The target was the enamine deaminase RidA (YjgF/YER057c/UK114 family) from Bacteroidota.

Target sequence: MERITVLAIVLLTIANLRAQEKTEKNMERKEINPWTWQDERHYAQAIEVKNPERTLYISGQTAIDANGISSTADFKSQLLLSIANLEEVLVKAGYKNTDITRITLYTTSFDELGQNFGTIQEWIVSNNIRTAITVVEVSKLFETTVVELEATAAK

Starting nanobody, numbered sequentially along the chain: QVQLQESGGGLVQAGGSLRLSCAASGTTVSKHNMGWYRQAPGKQREWVAGILIGGSTNYADFVKGRFTISRDNAKNTVFLQMNSLKPEDTAVYYCNRLPLIFDRELGPWGKGTQVTVSS

In silico complex, binder last:
Amino acid sequence: MERITVLAIVLLTIANLRAQEKTEKNMERKEINPWTWQDERHYAQAIEVKNPERTLYISGQTAIDANGISSTADFKSQLLLSIANLEEVLVKAGYKNTDITRITLYTTSFDELGQNFGTIQEWIVSNNIRTAITVVEVSKLFETTVVELEATAAK
Amino acid sequence: QVQLQESGGGLVQAGGSLRLSCAASGTTVSKHNMGWYRQAPGKQREWVAGILIGGSTNYADFVKGRFTISRDNAKNTVFLQMNSLKPEDTAVYYCNRLPLIFDRELGPWGKGTQVTVSS
């Protein structure tokens, strides 16, 4: 009885030390940049994630309001609403902007995006987002939408 | 036609300070993400600091805590306050807009302003 109790206490102590050690070894994220030319553009060539507890795959967020109505506003207004919708999903899931690891941005117009890309860079820098990014021009997005943000996050 | 005129460089002792100015014409600095770059002899130009259209600032690691970028929209001018200067900060300094993710080249460039830090 007492020898079993002591062994159980030792085993529980070892388990707690292993759990504490695992907890102290938080998720690691690492930027992988073989080159430096992208630094001034505020994105990474890759984000490596080791030992995440959770991964969030976010559907493309567009300029659709809470009632499901697609915006007909100008490009900048749609971009800001798409960002706001992405952030709402993050908040609802219990994630922060700093948990984002990948963004794919779709647009119907590189010209309009180019005129507004400073807004995206400001959002990235001001929120301390370190992420991989893909930007694609497509012929059409859903209904009247002109920009879409797809993201992945991990913590 | 975009023109960028850098000024305020010079010779300074290590530990000293300089304030660089970039006067722009043919473009509006408040409508672009703007930056400072530097190029030492025999080296590639490297990004130093950025100020974005919303006012957020970001810095290369080698200058963080020592340099401050700012702008005066009424004067269409970007500034770089450089404190605690080191000999390795010696370079020609340039301003330009920050590139978009799909930009291959920036341009046009000004003549730059020489900063020389003596030990």
């Amino acid at each position: 009885m007492e020898r079993i109790t002591v062994l159980a206490i030792v085993l529980l102590t070892i388990a707690n030390l292993r759990a504490q050690e695992k907890t102290e070894k938080n998720m690691e994220r690492k930027e992988i940049n073989p080159w430096t030319w992208q630094d001034e553009r505020h994105y990474a060539q890759a984000i490596e994630v080791k030992n995440p507890e959770r991964t969030l795959y976010i559907s493309g967020q567009t300029a659709i309001d809470a009632n499901g109505i697609s915006s007909t506003a100008d490009f900048k207004s749609q971009l800001l609403l798409s960002i706001a919708n992405l952030e709402e999903v993050l908040v609802k899931a219990g994630y922060k902007n700093t948990d984002i690891t990948r963004i794919t941005l779709y647009t119907t117009s590189f010209d309009e995006l180019g005129q507004n890309f400073g807004t995206i860079q400001e959002w990235i820098v001001s929120n301390n987002i370190r992420t991989a990014i893909t930007v694609v021009e497509v012929s059409k997005l859903f209904e009247t939408t002109v920009v879409e943000l797809e993201a992945t996050a991990a913590k | 036609q975009v023109q960028l005129q850098e000024s305020g460089g010079g010779l300074v002792q290590a530990g000293g300070s300089l304030r660089l100015s970039c006067a722009a014409s043919g473009t509006t600095v408040s409508k672009h993400n703007m930056g400072w770059y530097r190029q030492a002899p025999g080296k590639q130009r490297e990004w130093v600091a950025g100020i974005l259209i919303g006012g957020s600032t970001n810095y290369a690691d080698f200058v963080k805590g020592r340099f401050t970028i700012s702008r005066d929209n009424a004067k269409n001018t970007v500034f770089l306050q450089m404190n605690s200067l080191k000999p390795e900060d010696t370079a020609v300094y340039y301003c330009n807009r920050l590139p978009l993710i799909f930009d291959r080249e920036l341009g046009p460039w000004g003549k730059g302003t020489q900063v020389t830090v003596s030990s």

All structures and binding effects described here are computed estimates that only experiment could confirm.

## Candidate 1: L100D/D103E

In the binder's CDR3, Leu100 rested against target Gly114 and Phe117, and both Leu100 and Asp103 formed backbone hydrogen bonds to target Arg41. Predicted binding was improved, and both edits were kept.

Glu103 preserved its hydrogen bond, while Asp100 only grazed Arg41 and Gly114. Contacts shifted elsewhere too, with binder Ser56 gaining target Val125 and Ser126, and binder Phe102 gaining target Phe110. With other contacts lost, the gain had no clear explanation.

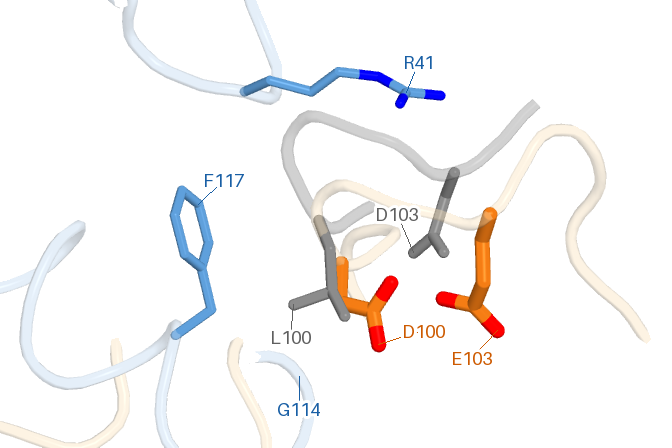
L100D/D103E beside target Arg41, Gly114 and Phe117, with old side chains in gray, new ones in orange and target residues in blue. Throughout, dashed lines are the polar contacts of just the one model drawn; the description keeps to bonds found in a majority of the models.

## Candidate 2: L52Y/I53P/T57V/I101L

In CDR2, Leu52 lay against target Gln121, Glu122 and Val125, while Ile53 and Thr57 brushed Glu122 and Val125, respectively. Binder Ile101 contacted target Phe117 and Val135. These edits were predicted to weaken binding greatly and were dropped.

The nanobody could not be placed reliably. A bulky tyrosine or a backbone-constraining proline might have disrupted CDR2, but no edit was isolated.

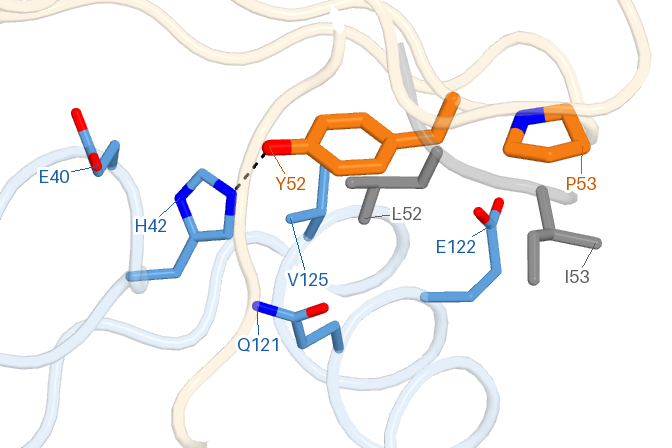
L52Y and I53P with target Glu40, His42, Gln121, Glu122 and Val125.

## Candidate 3: L98H/I101V

Binder Leu98 lightly touched target Glu40 and His42, and Ile101 sat against target Phe117 and Val135. Predicted binding was sharply reduced, so neither edit was retained.

No dependable binding geometry emerged. The shorter valine may have underfilled the hydrophobic patch, although the histidine could equally have been responsible.

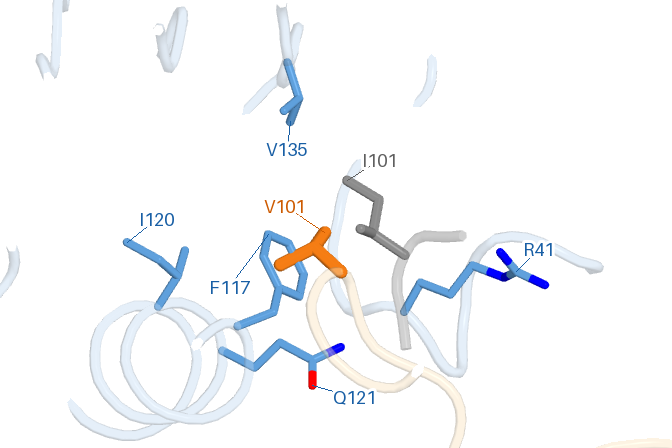
I101V, overlaid on the earlier pose, near target Arg41, Phe117, Gln121 and Val135.

## Candidate 4: N58T

Asn58 in CDR2 lay against target His42 and hydrogen-bonded to it. This single edit was predicted to strengthen binding and joined the best design so far.

Thr58 gave up the hydrogen bond but contacted both His42 and target Val125. Its methyl group probably suited the nonpolar valine better than an amide did. Binder Asp100 and Phe102 also gained contacts with target Phe117 and Val135, respectively.

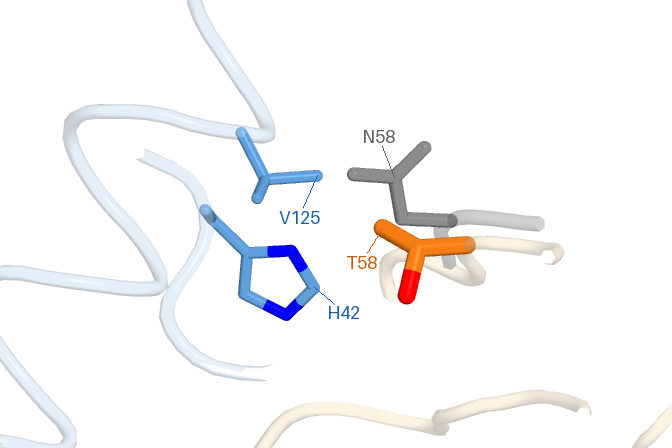
N58T with target His42 and Val125.

## Candidate 5: S56N/L98E

Ser56 in CDR2 hydrogen-bonded to target Glu122, and Leu98 in CDR3 grazed target Glu40 and His42. Predicted binding was essentially unchanged, and the edits were set aside.

Asn56 kept the hydrogen bond and reached target Ser126, while Glu98 hydrogen-bonded to His42. Losses at target Phe117, Gly118 and Val135 may have offset these additions.

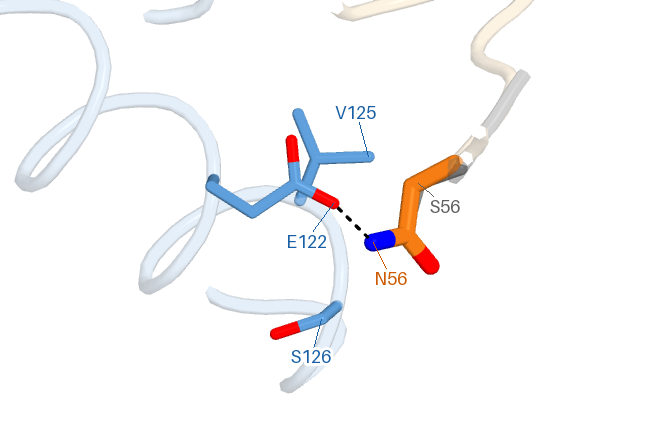
S56N beside target Glu122, Val125 and Ser126.

## Candidate 6: L98Y/I101F

Binder Leu98 made only glancing contact with target Glu40 and His42, whereas Ile101 leaned on target Phe117 and Val135. The aromatic pair left predicted binding about the same and was not adopted.

Tyr98 lay against Glu40 and His42, hydrogen-bonding to the latter. Phe101 kept the hydrophobic contacts and made a backbone hydrogen bond to target Arg41. Both sites apparently had room for a ring, but neighboring binder residues Pro99 and Asp100 lost contacts.

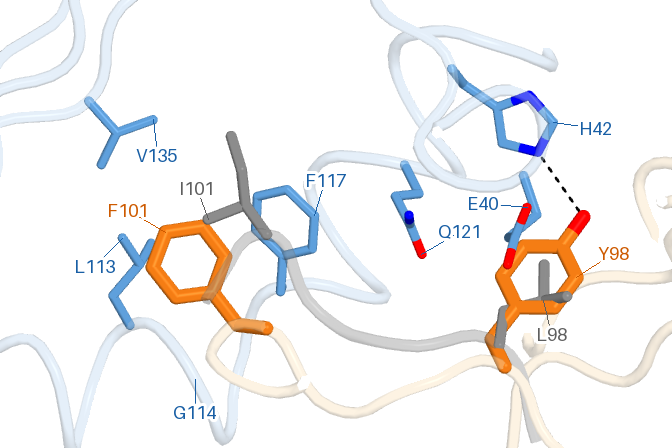
L98Y/I101F among target Glu40, His42, Phe117 and Val135.

## Candidate 7: L98E/P99L/F102V/E103K

In CDR3, Leu98 skimmed target Glu40 and His42, and Pro99 rested on Glu40 and Arg41. Phe102 covered target Phe110, Leu113, Gly114 and Val135, while Glu103 made a backbone hydrogen bond to Arg41. Together the edits improved predicted binding, and all were carried forward.

Glu98 contacted Glu40 and hydrogen-bonded to His42. Leu99 formed a backbone hydrogen bond to Glu40, plausibly using the amide hydrogen that proline lacks. Val102 retained Phe110 and Gly114, and Lys103 traded its hydrogen bond for contact with Gly114. No single edit could be credited, and L98E had brought no net gain in candidate 5.

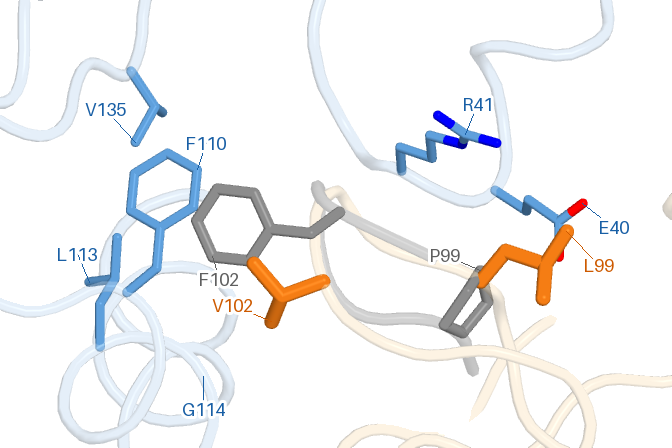
P99L and F102V with target Glu40, Arg41, Phe110, Leu113, Gly114 and Val135.

## Candidate 8: S56Y

Binder Ser56 hydrogen-bonded to target Glu122 and touched Val125. Tyrosine was predicted to weaken binding severely, and serine stayed.

The modelled complex had no trustworthy arrangement. Since asparagine had been tolerated, the ring was probably too large to fit against this target helix.

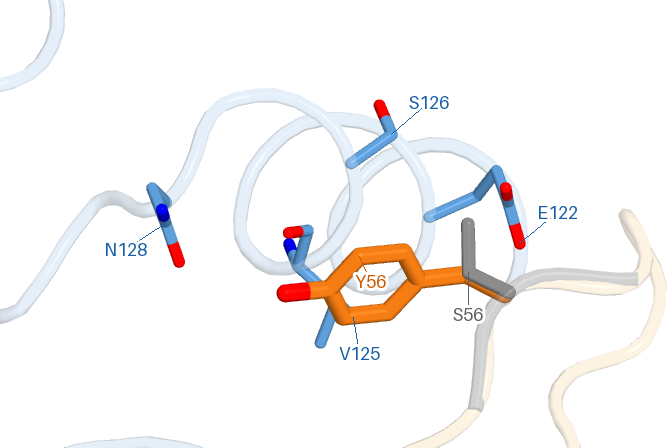
S56Y, superimposed on the earlier pose, near target Glu122, Val125, Ser126 and Asn128.

## Candidate 9: L52Y

Binder Leu52 nestled among target His42, Gln121, Glu122 and Val125. Predicted binding fell steeply, and the edit was discarded.

The nanobody's position became uncertain, probably because tyrosine crowded a site that leucine already filled. This edit alone could therefore have accounted for candidate 2's result.

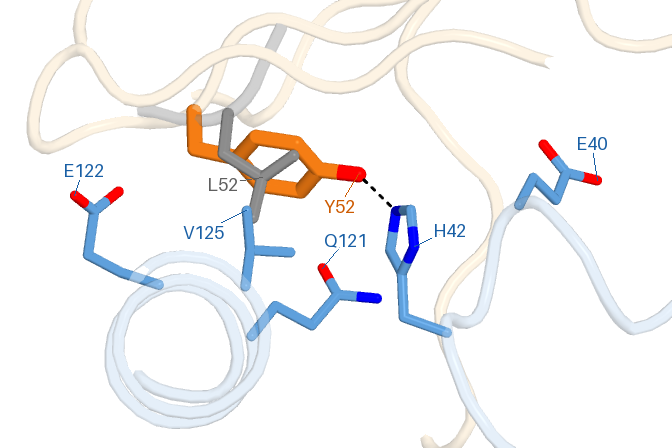
L52Y with target Glu40, His42, Gln121, Glu122 and Val125.

## Candidate 10: L52V/G54L/D100R/K103R

Binder Leu52 contacted target His42, Gln121, Glu122 and Val125, and Gly54 made a backbone hydrogen bond to Glu122. In CDR3, Asp100 touched target Phe117 and Lys103 touched Gly114. The combination greatly reduced predicted binding and went no further.

No reliable complex was obtained. Valine may have left a gap at position 52, or leucine may have strained the loop at position 54, but the arginines could also have contributed.

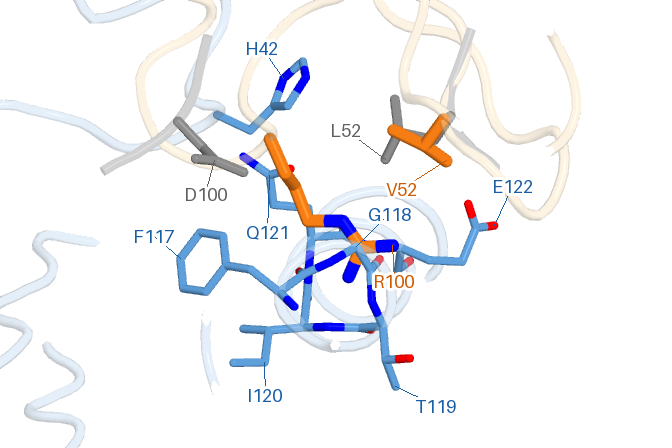
L52V and D100R, laid onto the earlier pose, near target His42, Phe117, Gln121 and Glu122.

## Candidate 11: I53L/R97I

Ile53 in CDR2 rested on target Gly118, and Arg97 in CDR3 just reached target Glu40. Predicted binding was reduced, and the best design so far stood.

Leu53 kept its contact, but Ile97 had no lasting one. Binder Glu98 and Leu99 lost their hydrogen bonds to target His42 and Glu40. Arg97 may have supported this stretch of loop or complemented the charge of Glu40, though its edit was not tested alone.

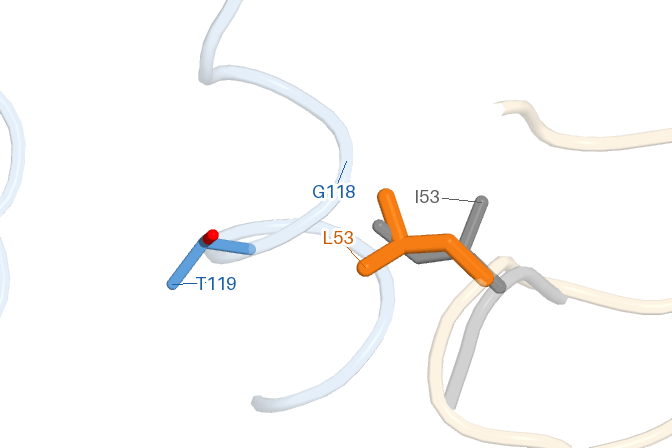
I53L beside target Gly118 and Thr119.

## Candidate 12: L99F/D100I

Binder Leu99 lay against target Glu40 and made a backbone hydrogen bond to it, while Asp100 touched target Phe117. The pair was predicted to weaken binding substantially and was rejected.

The binding geometry was unresolved. Hydrophobicity at position 100 seemed an insufficient explanation, since the starting design had leucine there. The bulk of phenylalanine or the branching of isoleucine might instead have distorted CDR3.

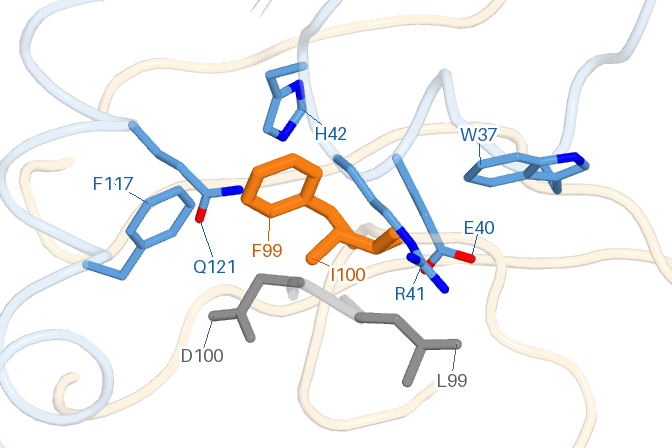
L99F/D100I, overlaid on the earlier pose, near target Glu40, Arg41, His42 and Phe117.

## Candidate 13: L106K/G107F

Neither Leu106 nor Gly107, late in CDR3, made persistent contact with the target. Predicted binding was improved, and both edits entered the best design so far.

Lys106 formed a salt bridge with target Glu40, a plausible source of the gain. Phe107 stayed off the target, although it could have influenced the loop's shape. The gain came despite binder Gly54 losing its hydrogen bond to target Glu122, and Thr58 its contact with target His42.

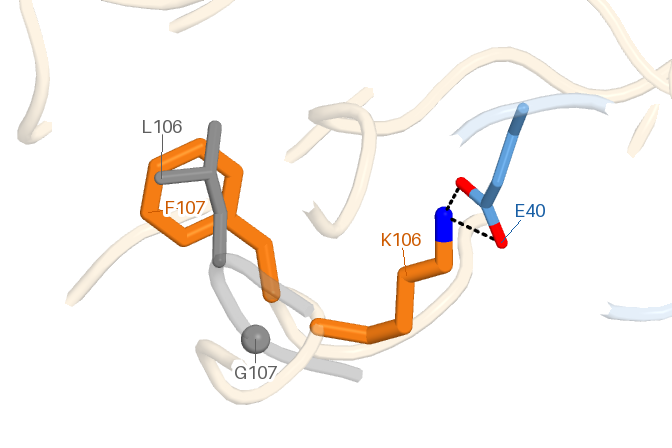
L106K/G107F and target Glu40, with the earlier binder laid onto the new pose.

## Candidate 14: G54E/D100F/V102T/K106G

Binder Gly54 grazed target Glu122, Asp100 touched Phe117, Val102 contacted Leu113 and Phe117, and Lys106 paired with Glu40. A large reduction in predicted binding followed, and none of the edits was kept.

No credible placement was found. The edits removed the salt-bridging lysine, put an acid near Glu122, added bulk at position 100 and introduced a hydroxyl beside hydrophobic residues. Any of these might have been costly.

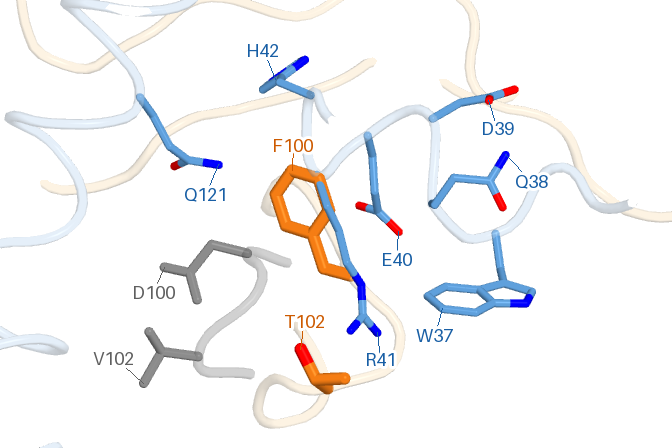
D100F and V102T, superimposed on the earlier pose, with target Trp37, Glu40, Arg41, His42 and Gln121.

## Candidate 15: S56N/E105K

Binder Ser56 hydrogen-bonded to target Glu122 and touched Val125, while Glu105 in CDR3 had no stable target contact. Predicted binding was effectively unchanged, so the edits were not taken up.

Asn56 preserved serine's interactions and added target Ser126, and Lys105 remained unengaged. Binder Gly54 and Thr58 recovered their lost contacts, without net benefit. Serine and asparagine again appeared interchangeable.

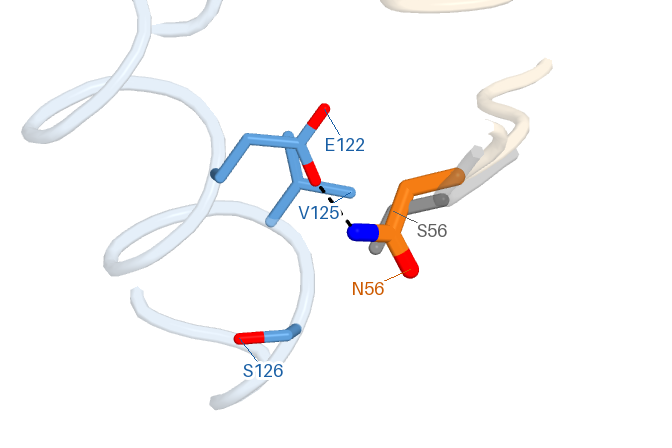
S56N with target Glu122, Val125 and Ser126.

## Candidate 16: G54R/E98Q/L99I/D100T

Binder Gly54 brushed target Glu122. In CDR3, Glu98 hydrogen-bonded to target His42, Leu99 made a backbone hydrogen bond to Glu40, and Asp100 touched Phe117. These edits were predicted to weaken binding drastically and were dropped.

The complex could not be modelled with confidence. Every candidate replacing Gly54 had fared similarly, hinting that the loop needed glycine's flexibility, but each had also altered Asp100.

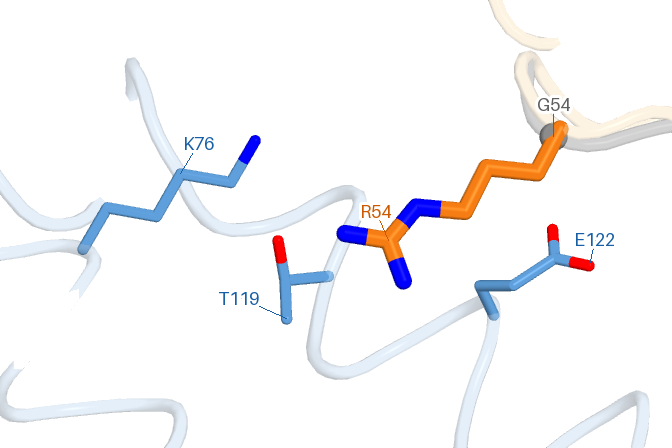
G54R, laid onto the earlier pose, near target Lys76, Thr119 and Glu122.

## The best design and the target's preferences

Candidate 13 was the best overall, carrying N58T/L98E/P99L/L100D/F102V/D103K/L106K/G107F relative to the start. Its predicted binding was greatly improved, and its interface was modelled with moderate confidence.

Final sequence: QVQLQESGGGLVQAGGSLRLSCAASGTTVSKHNMGWYRQAPGKQREWVAGILIGGSTTYADFVKGRFTISRDNAKNTVFLQMNSLKPEDTAVYYCNRELDIVKREKFPWGKGTQVTVSS

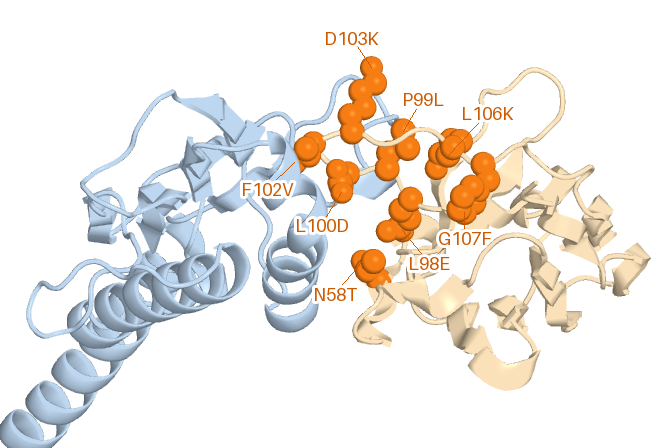
The final complex, with the target in pale blue, the binder in pale orange and side chains that differ from the start as orange spheres.

Around target Glu40, Arg41 and His42, the predictions favored polar partners backed by close packing. Binder Tyr37 and the Leu99 backbone hydrogen-bonded to Glu40, Lys106 offered it a positive charge, and Glu98 hydrogen-bonded to His42. From the framework, Trp47 lay against this region and Asp61 formed a salt bridge with target Arg130.

At the target's hydrophobic patch of Tyr43, Leu113, Phe117, Ile133 and Val135, the predictions favored nonpolar side chains such as binder Ile101 and Val102, with phenylalanine tolerated at either position in earlier designs. Along the helix bearing target Gln121, Glu122 and Val125, they favored leucine at binder position 52, a small polar residue at 56 and threonine at 58, while binder Asn33 hydrogen-bonded to Gln121.

The predictions argued most clearly against tyrosine at binder positions 52 and 56. They also favored retaining Gly54, Arg97 and Asp100, although that evidence came only from combined edits.